# Substitutions in a minibinder for a ubiquinol-cytochrome c chaperone domain protein

The target, a ubiquinol-cytochrome c chaperone domain-containing protein from Termitoidae: MRMKNALTVPVQPEVGYLKRMLKRYGWLDYPRWKLKASAYILYENVADKVAYMKFFEEFQMPDTFYSWFLVTELHVWMLMVRIMAEGEEGRFVRNNIVEAMWEDVITRVKKLEPGSSSAHKTQSIELLHQFQAALVGYDEGLLSDDKVLAGAVWRTLLQQDCSDLENVERLVHYIRKQVKLLDEMVRDEILLSPSIMWIELPQKFGSLHSDKNTL

The starting binder, 72 residues long: DDDDDDDDDKEELKKIIKKVGKRLAKMRKKLEKKIEENDGDDELARHLARLYEIFQYLLANWKKDVKILLAV

Structure prediction before any mutation:
């Protein structure tokens, strides 16, 4: 019980200080149902807002479930990077983002191969292993220089099937810029009813300056 | 050697190595063409140098990456 033995000069932010202290010790104002709702909204910001057809067209990816999965996992990974900065609440949200993604993945797998639950299980396990490897590769690249991130992008999103180095570099710049913009979102923006702005794919070298007045 | 049971895995690896090697050769050819077409533009030269660094990294590491993909 706090003692009120003397009038202290009121510090206007004492209520705010207490809330900040409670958040530091893991006592939070955000109930789990709100964090779970935010996690599903975050996944919807990937599934409903990412310009999948632009990725497929610009990077010569076939319009298939697997191409969708690769683009989805990249964007889910970028959200996970941002969310991991938010301590225990962040871990809860991250886990629920991944759960939302897998619910969608499993639904899509079942629609593509109606019938055998054994085939669905096998495909889902393979996708899970691919996802885990992709996260490791993207994390390594993010924490290293651009050539390492280029390697992760080339082998994962581009399936070692791309022969255009500039497109690999464009994706590295896309990821670096998007991660920076996500990092600029404050805690409450990302944890409560988030709205993600996915940037446009960067143009090839010189195309901004290839507004060629002579051509 | 009595390890004939691994022949299918070895053939799959050889096919993947050949396919990825063709992609890398294509990258190299495209990059070399852009370098030859550069007519003294310093900014373009710096850009192509960055792309060449990426290419060298992919070339040095791609076989390790293929083994990681096959482990899935």
């Amino acid at each position: 019980m706090r003692m009120k033995n003397a009038l202290t000069v009121p510090v206007q932010p004492e209520v705010g200080y207490l809330k900040r202290m409670l958040k530091r010790y893991g006592w939070l104002d955000y109930p789990r149902w709100k964090l779970k709702a935010s996690a599903y909204i975050l996944y919807e910001n990937v599934a409903d807002k990412v310009a999948y057809m632009k990725f497929f067209e610009e990077f010569q990816m076939p319009d298939t479930f697997y191409s969708w999965f690769l683009v989805t996992e990249l964007h889910v990974w970028m959200l996970m990077v941002r969310i991991m900065a938010e301590g225990e609440e962040g871990r809860f949200v991250r886990n629920n983002i991944v759960e939302a993604m897998w619910e969608d993945v499993i639904t899509r797998v079942k629609k593509l191969e109606p019938g055998s639950s054994s085939a669905h299980k096998t495909q889902s396990i393979e996708l899970l292993h691919q996802f885990q490897a992709a996260l490791v590769g993207y994390d390594e690249g993010l924490l290293s220089d651009d050539k390492v991130l280029a390697g992760a992008v080339w082998r994962t999103l581009l399936q070692q099937d791309c022969s255009d180095l500039e497109n690999v570099e464009r994706l590295v710049h896309y990821i670096r810029k998007q991660v920076k913009l996500l990092d600029e979102m404050v805690r409450d923006e990302i944890l409560l009813s988030p709205s993600i702005m996915w940037i446009e794919l960067p143009q090839k070298f010189g195309s901004l300056h290839s507004d060629k007045n002579t051509l | 050697d009595d390890d004939d049971d691994d022949d299918d895995d070895k053939e799959e690896l050889k096919k993947i190595i050949k396919k990825v090697g063709k992609r890398l050769a294509k990258m190299r050819k495209k990059l070399e063409k852009k370098i030859e077409e550069n007519d003294g533009d310093d900014e373009l030269a710096r850009h192509l140098a960055r792309l060449y660094e990426i290419f060298q990294y992919l070339l040095a590491n791609w076989k390790k990456d293929v083994k990681i993909l096959l482990a899935v």

The site centres on two target helices and their connecting loop. It offers nonpolar surface at W154, L165 and nearby F205, among charged residues such as D146, K147, R155, E166 and E169. The binder lays two helices against it.

All structures and binding outcomes here are computational estimates, and none has been measured. Each round alters the working design, meaning the best one so far.

## Round 1: V72I

Is V72I predicted to outperform the starting design at binding?

Prediction: No, they perform alike. Valine and isoleucine at the binder's tip both rest against target H129, so the extra carbon finds no new partner. V72 stays.

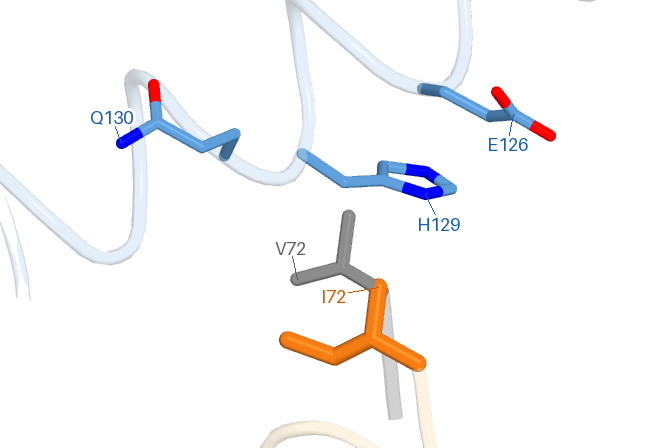
V72I near target E126, H129 and Q130, with the old side chain gray, the new one orange and target residues blue. Dashes in these pictures mark polar contacts in a single prediction; the discussion ignores those that don't recur across predictions.

## Round 2: L51K

What is the expected binding outcome of L51K?

Prediction: Probably greatly diminished binding. L51, on the binder's second helix, nestles against target L165, E166 and E169. With lysine, no reliable pose emerges. Burying a charge may cost more than the nearby glutamates repay, and L51 stays.

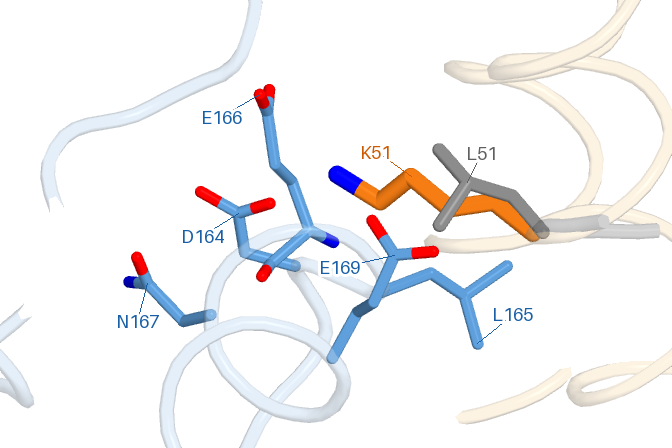
L51K overlaid on the working design's pose, near target L165, E166 and E169.

## Round 3: L51V

May I ask whether L51V is bad news for predicted binding?

Prediction: Yes, very bad news. Valine is nonpolar but shorter, and this variant also cannot be placed reliably. Together, the two substitutions suggest that contact with target L165 needs leucine's reach and shape as well as its nonpolar character. L51 stays.

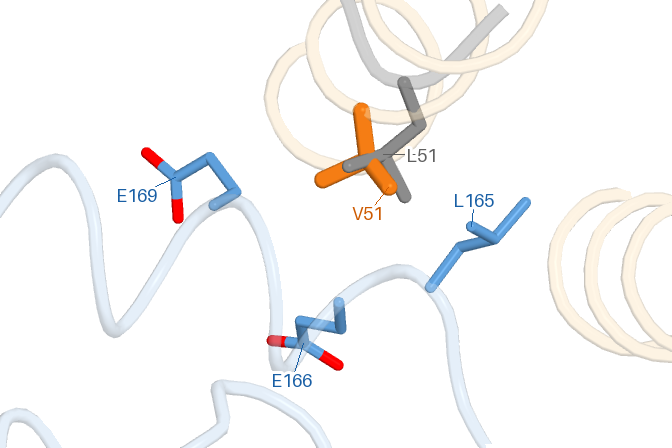
L51V beside target L165, E166 and E169.

## Round 4: K30D

Does K30D outperform the working design in modelled binding?

Prediction: Yes, it outperforms, and is carried forward. Both side chains at this first-helix position only graze target S163. Elsewhere, binder R23 gains contact with S163, while binder K34 loses its salt bridge to target E166. These contacts do not clearly explain the gain.

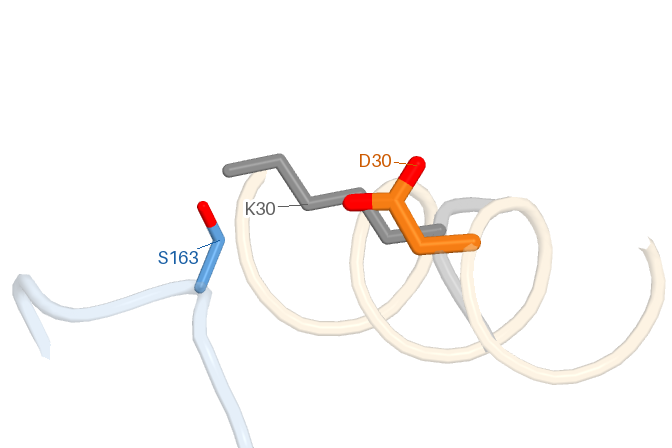
K30D beside target S163.

## Round 5: I16L, R23G and N61L

What is the expected binding outcome of I16L, R23G and N61L together?

Prediction: Probably improved binding, and all three are kept. Binder N61 has no steady partner, whereas L61 lies against target W154 and R155. R23G gives up a salt bridge and a hydrogen bond to target D161, and position 16 stays out of steady contact. Binder M27 and W62 lose touch with W154. Leucine covering that aromatic ring may outweigh the losses, but its contribution is not isolated.

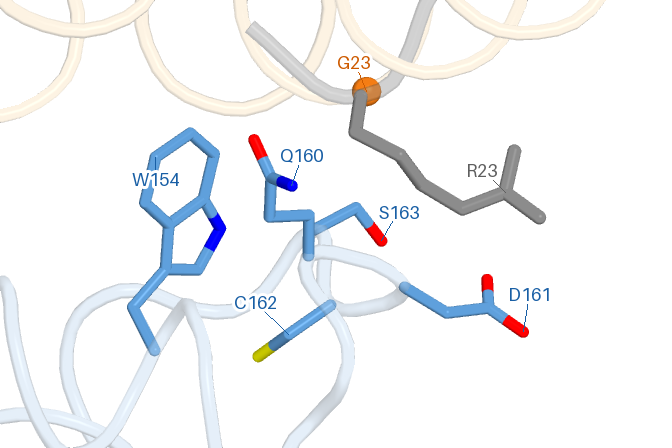
R23G near target W154, Q160, D161 and S163.

## Round 6: V20L, E53Q and F55V

Are V20L, E53Q and F55V bad news for predicted binding?

Prediction: Yes, very bad news, and the set is dropped. In the working design, V20 meets target W154 and Q160, E53 pairs with target K147, and F55 leans on target L165. The variant has no dependable pose. Crowding, a lost charge or reduced nonpolar contact could each be responsible.

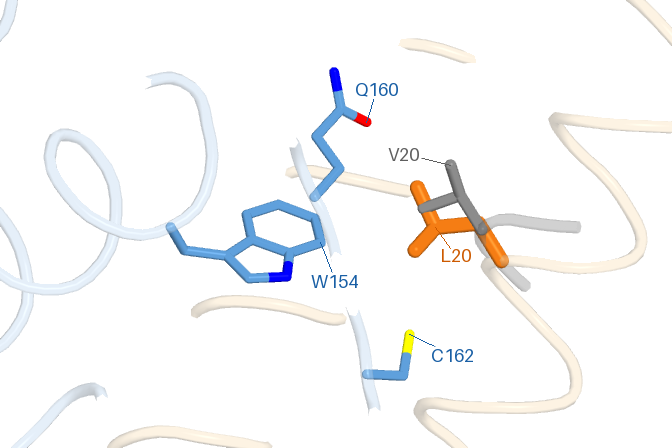
V20L near target W154, Q160 and C162.

## Round 7: M27Y, K34N and H47I

Are M27Y, K34N and H47I predicted to outperform the working design?

Prediction: No, they underperform badly and are discarded. Binder M27 fits against target C162, S163 and L165, while K34 only brushes E166. Binder H47 hydrogen-bonds to E166 and touches F205. The variant finds no convincing placement, perhaps because tyrosine is too bulky or because isoleucine cannot supply that hydrogen bond.

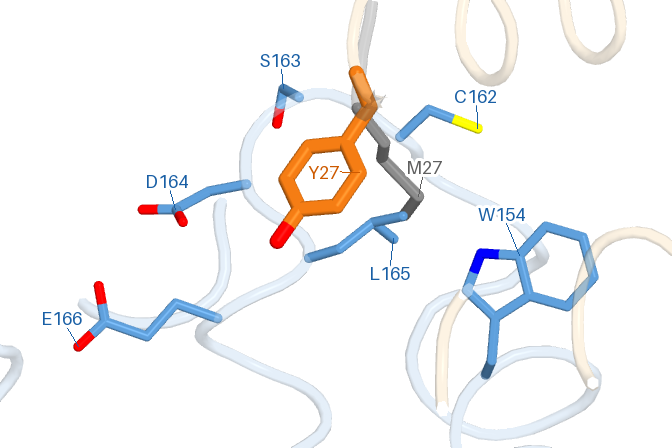
M27Y near target W154, C162, S163 and L165.

## Round 8: Y57F

What is Y57F expected to do to binding?

Prediction: Probably diminish it greatly, so Y57 stays. The tyrosine lies over target K147, V148 and G151. With phenylalanine, the binder shifts and the ring meets target M80, R94, N95 and V98, while contacts with S163 and L165 are lost. The hydroxyl may favor the original placement, though no specific hydrogen bond accounts for this.

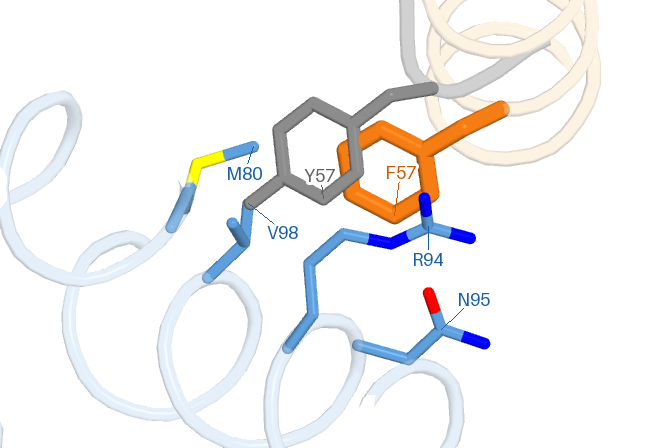
Y57F with the binders superimposed, near target M80, R94, N95 and V98.

## Round 9: L44E

Would L44E be bad news for modelled binding?

Prediction: No, neither good nor bad. Glutamate touches target F205 as leucine does, although binder H47 loses its hydrogen bond to target E166. This contact seems to tolerate a charge, but L44 is retained.

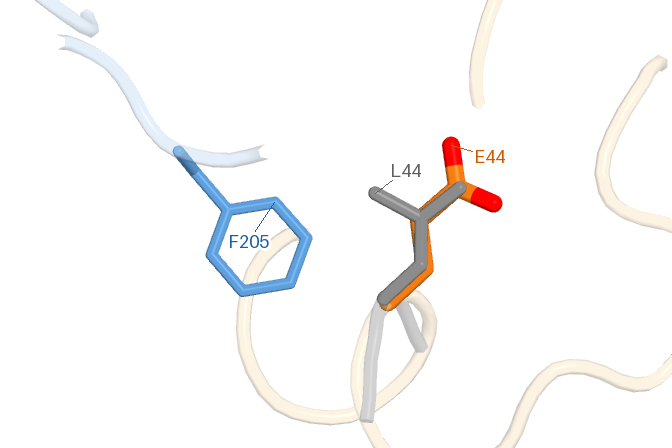
L44E beside target F205.

## Round 10: K26L, E43W and Y57D

Do K26L, E43W and Y57D outperform the working design in predicted binding?

Prediction: No, they underperform severely and are set aside. Binder K26 originally touches target S163, and E43 touches F205, but the variant has no trustworthy pose. Replacing the Y57 ring over target V148 and G151 with a short acid is a plausible cause, though the other substitutions may contribute.

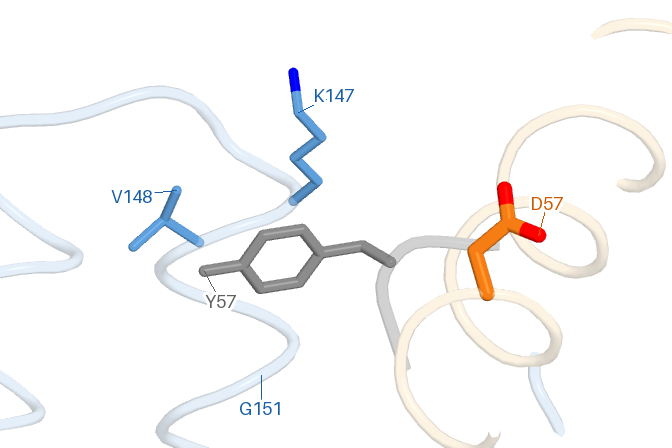
Y57D overlaid on the working design's pose, near target K147, V148 and G151.

## Round 11: L31I

What binding outcome is expected from L31I?

Prediction: Probably unchanged binding, so L31 remains. Either isomer supplies nonpolar contact with target L165. Binder R50 gains contact with target D146 and W62 with Q160, while binder L61 loses R155, with no evident net benefit.

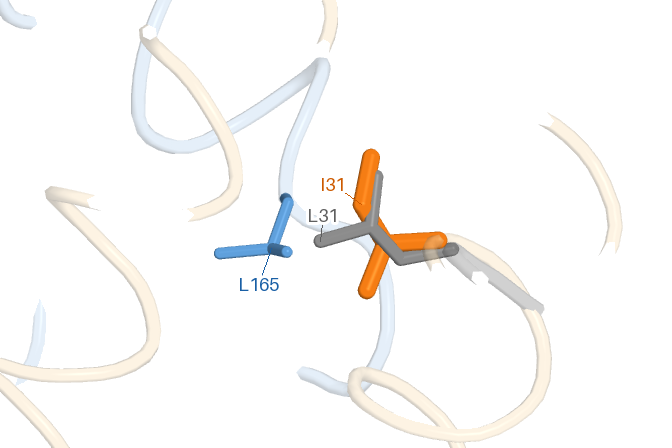
L31I beside target L165.

## Round 12: D1G, V20S and K26I

May I ask whether D1G, V20S and K26I are bad news for predicted binding?

Prediction: No, they are good news, and all join the working design. Position 1 has no steady partner either way. Serine keeps valine's contacts with target W154 and Q160, and isoleucine keeps lysine's with S163. Binder L16 and K19 now reach target Q160 and D161, respectively. The first helix may fit the target loop better, but no single substitution can be credited.

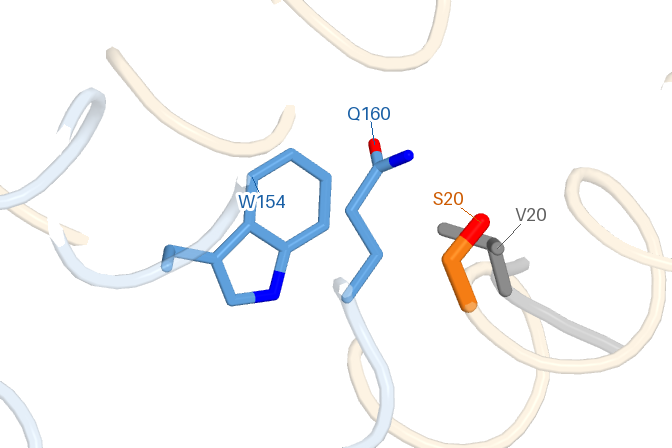
V20S beside target W154 and Q160.

## Round 13: I17V, R50A and K63Q

Are I17V, R50A and K63Q predicted to outperform the working design?

Prediction: No, they underperform by a wide margin and are dropped. Binder R50 forms salt bridges with target D146 and E169, whereas alanine meets target M84 in a different pose. Positions 17 and 63 lack steady contacts before and after, making the lost bridges the likeliest explanation.

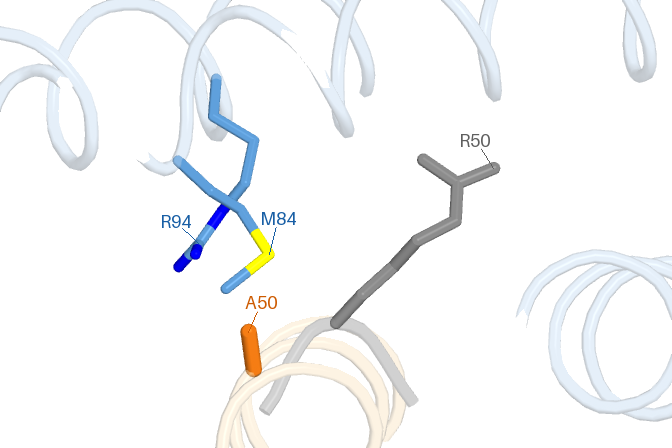
R50A with the binders superimposed, near target M84 and R94.

## Round 14: R50A, E53D and A60S

What is the expected binding outcome of R50A, E53D and A60S?

Prediction: Probably much diminished binding, and none is kept. The binder again sits differently, with A50 against target M84 and hydrogen-bonded through its backbone to R94. Position 53 trades its salt bridge with target K147 for bridges with R91 and R94, while position 60 has no steady partner. New salt bridges evidently need not mean a better design.

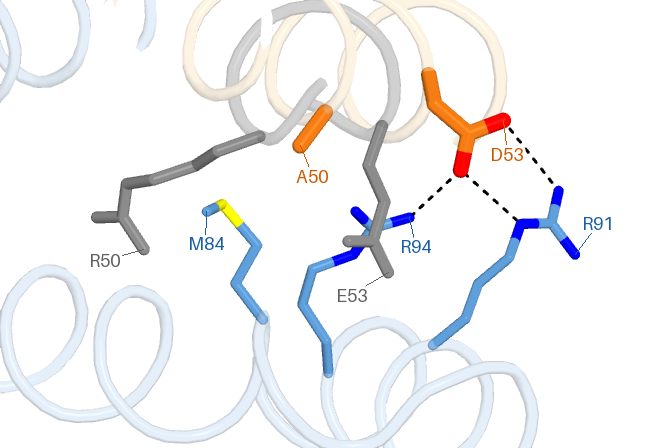
R50A and E53D with the binders superimposed, near target M84, R91 and R94.

## Round 15: L61W

Is L61W bad news for modelled binding?

Prediction: Yes, very bad news, so L61 stays. Leucine fits against target G151, W154 and R155. Tryptophan makes no lasting contact, the pose shifts, and binder H47 no longer rests on target E166. The space probably cannot accommodate so large a ring.

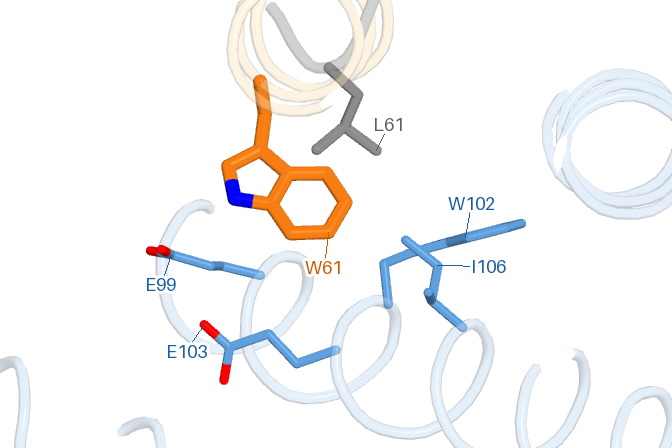
L61W with the binders superimposed, near target E99, W102, E103 and I106.

## Round 16: K63Q

Does K63Q outperform the working design in predicted binding?

Prediction: No, they perform alike, and K63 remains. Neither side chain steadily touches the target. This makes K63Q an unlikely cause of the decline in round 13.

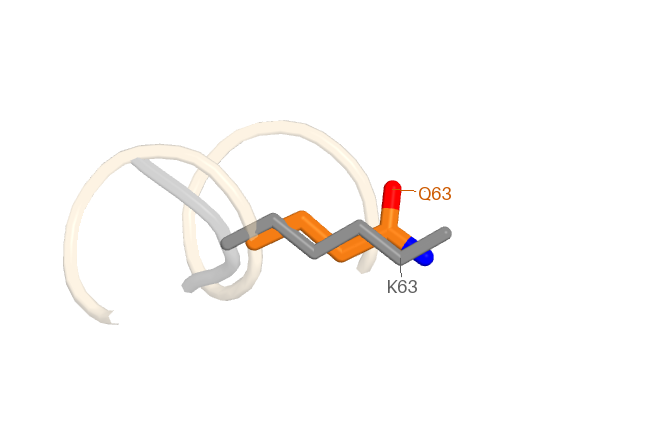
K63Q, with no target residue close enough to draw.

## Round 17: L16S, E43L and L58D

What are L16S, E43L and L58D expected to do to binding?

Prediction: Probably diminish it sharply, so they are discarded. Binder L16, E43 and L58 contact target Q160, F205 and W154, respectively, and the variant cannot be positioned with confidence. Aspartate is likely a poor replacement for leucine against the tryptophan ring, although it is not tested alone.

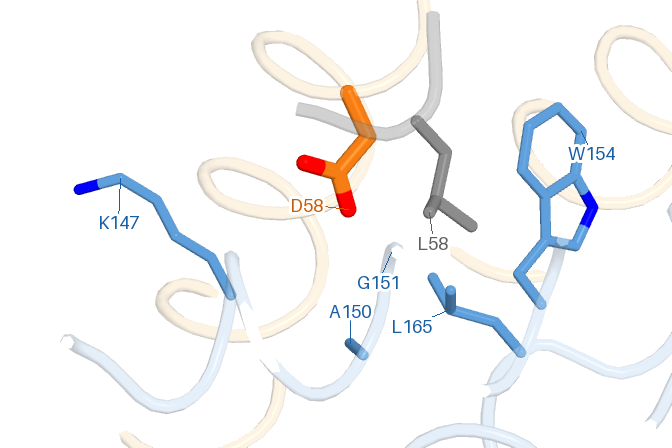
L58D overlaid on the working design's pose, near target A150, G151, W154 and L165.

## Round 18: A45S, E53D and K67A

Would A45S, E53D and K67A be bad news for predicted binding?

Prediction: No, neither good nor bad, and the working design stands. Binder D53 keeps the salt bridge to target K147, losing both glutamate's packing there and its closeness to the like-charged D145. Positions 45 and 67 have no steady partners. This tolerance of E53D points further toward R50A as the problem in round 14.

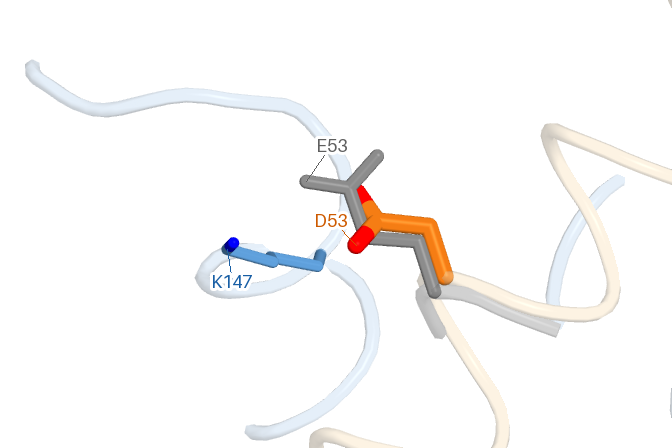
E53D beside target K147.

## The resulting design

The best design overall carries D1G, I16L, V20S, R23G, K26I, K30D and N61L. It has a confidently modelled interface and is predicted to bind far better than the starting binder.

Its sequence: GDDDDDDDDKEELKKLIKKSGKGLAIMRKDLEKKIEENDGDDELARHLARLYEIFQYLLALWKKDVKILLAV

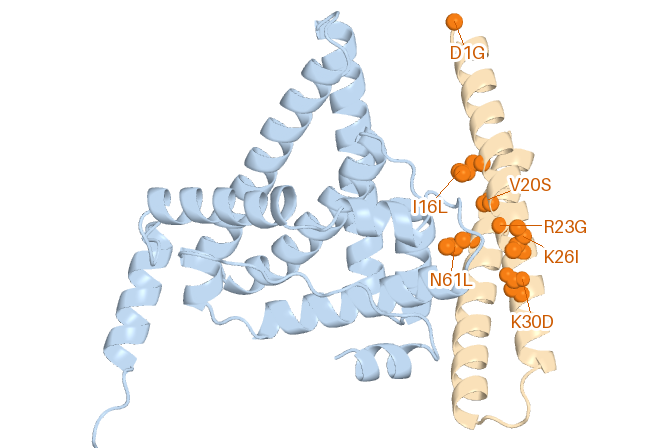
The whole final complex, with the target pale blue, the binder pale orange and side chains that differ from the start as orange spheres.

## What does this target want from a binder?

The predictions favor a closely fitted, largely nonpolar face on the binder's second helix. Single substitutions give the clearest evidence: leucine at 51 against target L165, tyrosine at 57 over K147, V148 and G151, and leucine rather than tryptophan at 61 beside W154. Binder I54, F55 and L58 complete that face, although their individual importance is untested.

Around it, the models favor complementary charges: arginine at 50 for target D146 and E169, and either acid at 53 for K147. On the first helix, they prefer aspartate to lysine at 30. Small residues at 20 and 23 and isoleucine at 26 appear to suit the target loop, on evidence from combined substitutions only. Positions 31, 44, 63 and 72 tolerate the replacements tried.

The predictions argue against shortening or charging L51, removing the hydroxyl of Y57 or putting a bulky ring at 61. More tentatively, they disfavor removing the charge of R50 or placing an acid at 58 against target W154.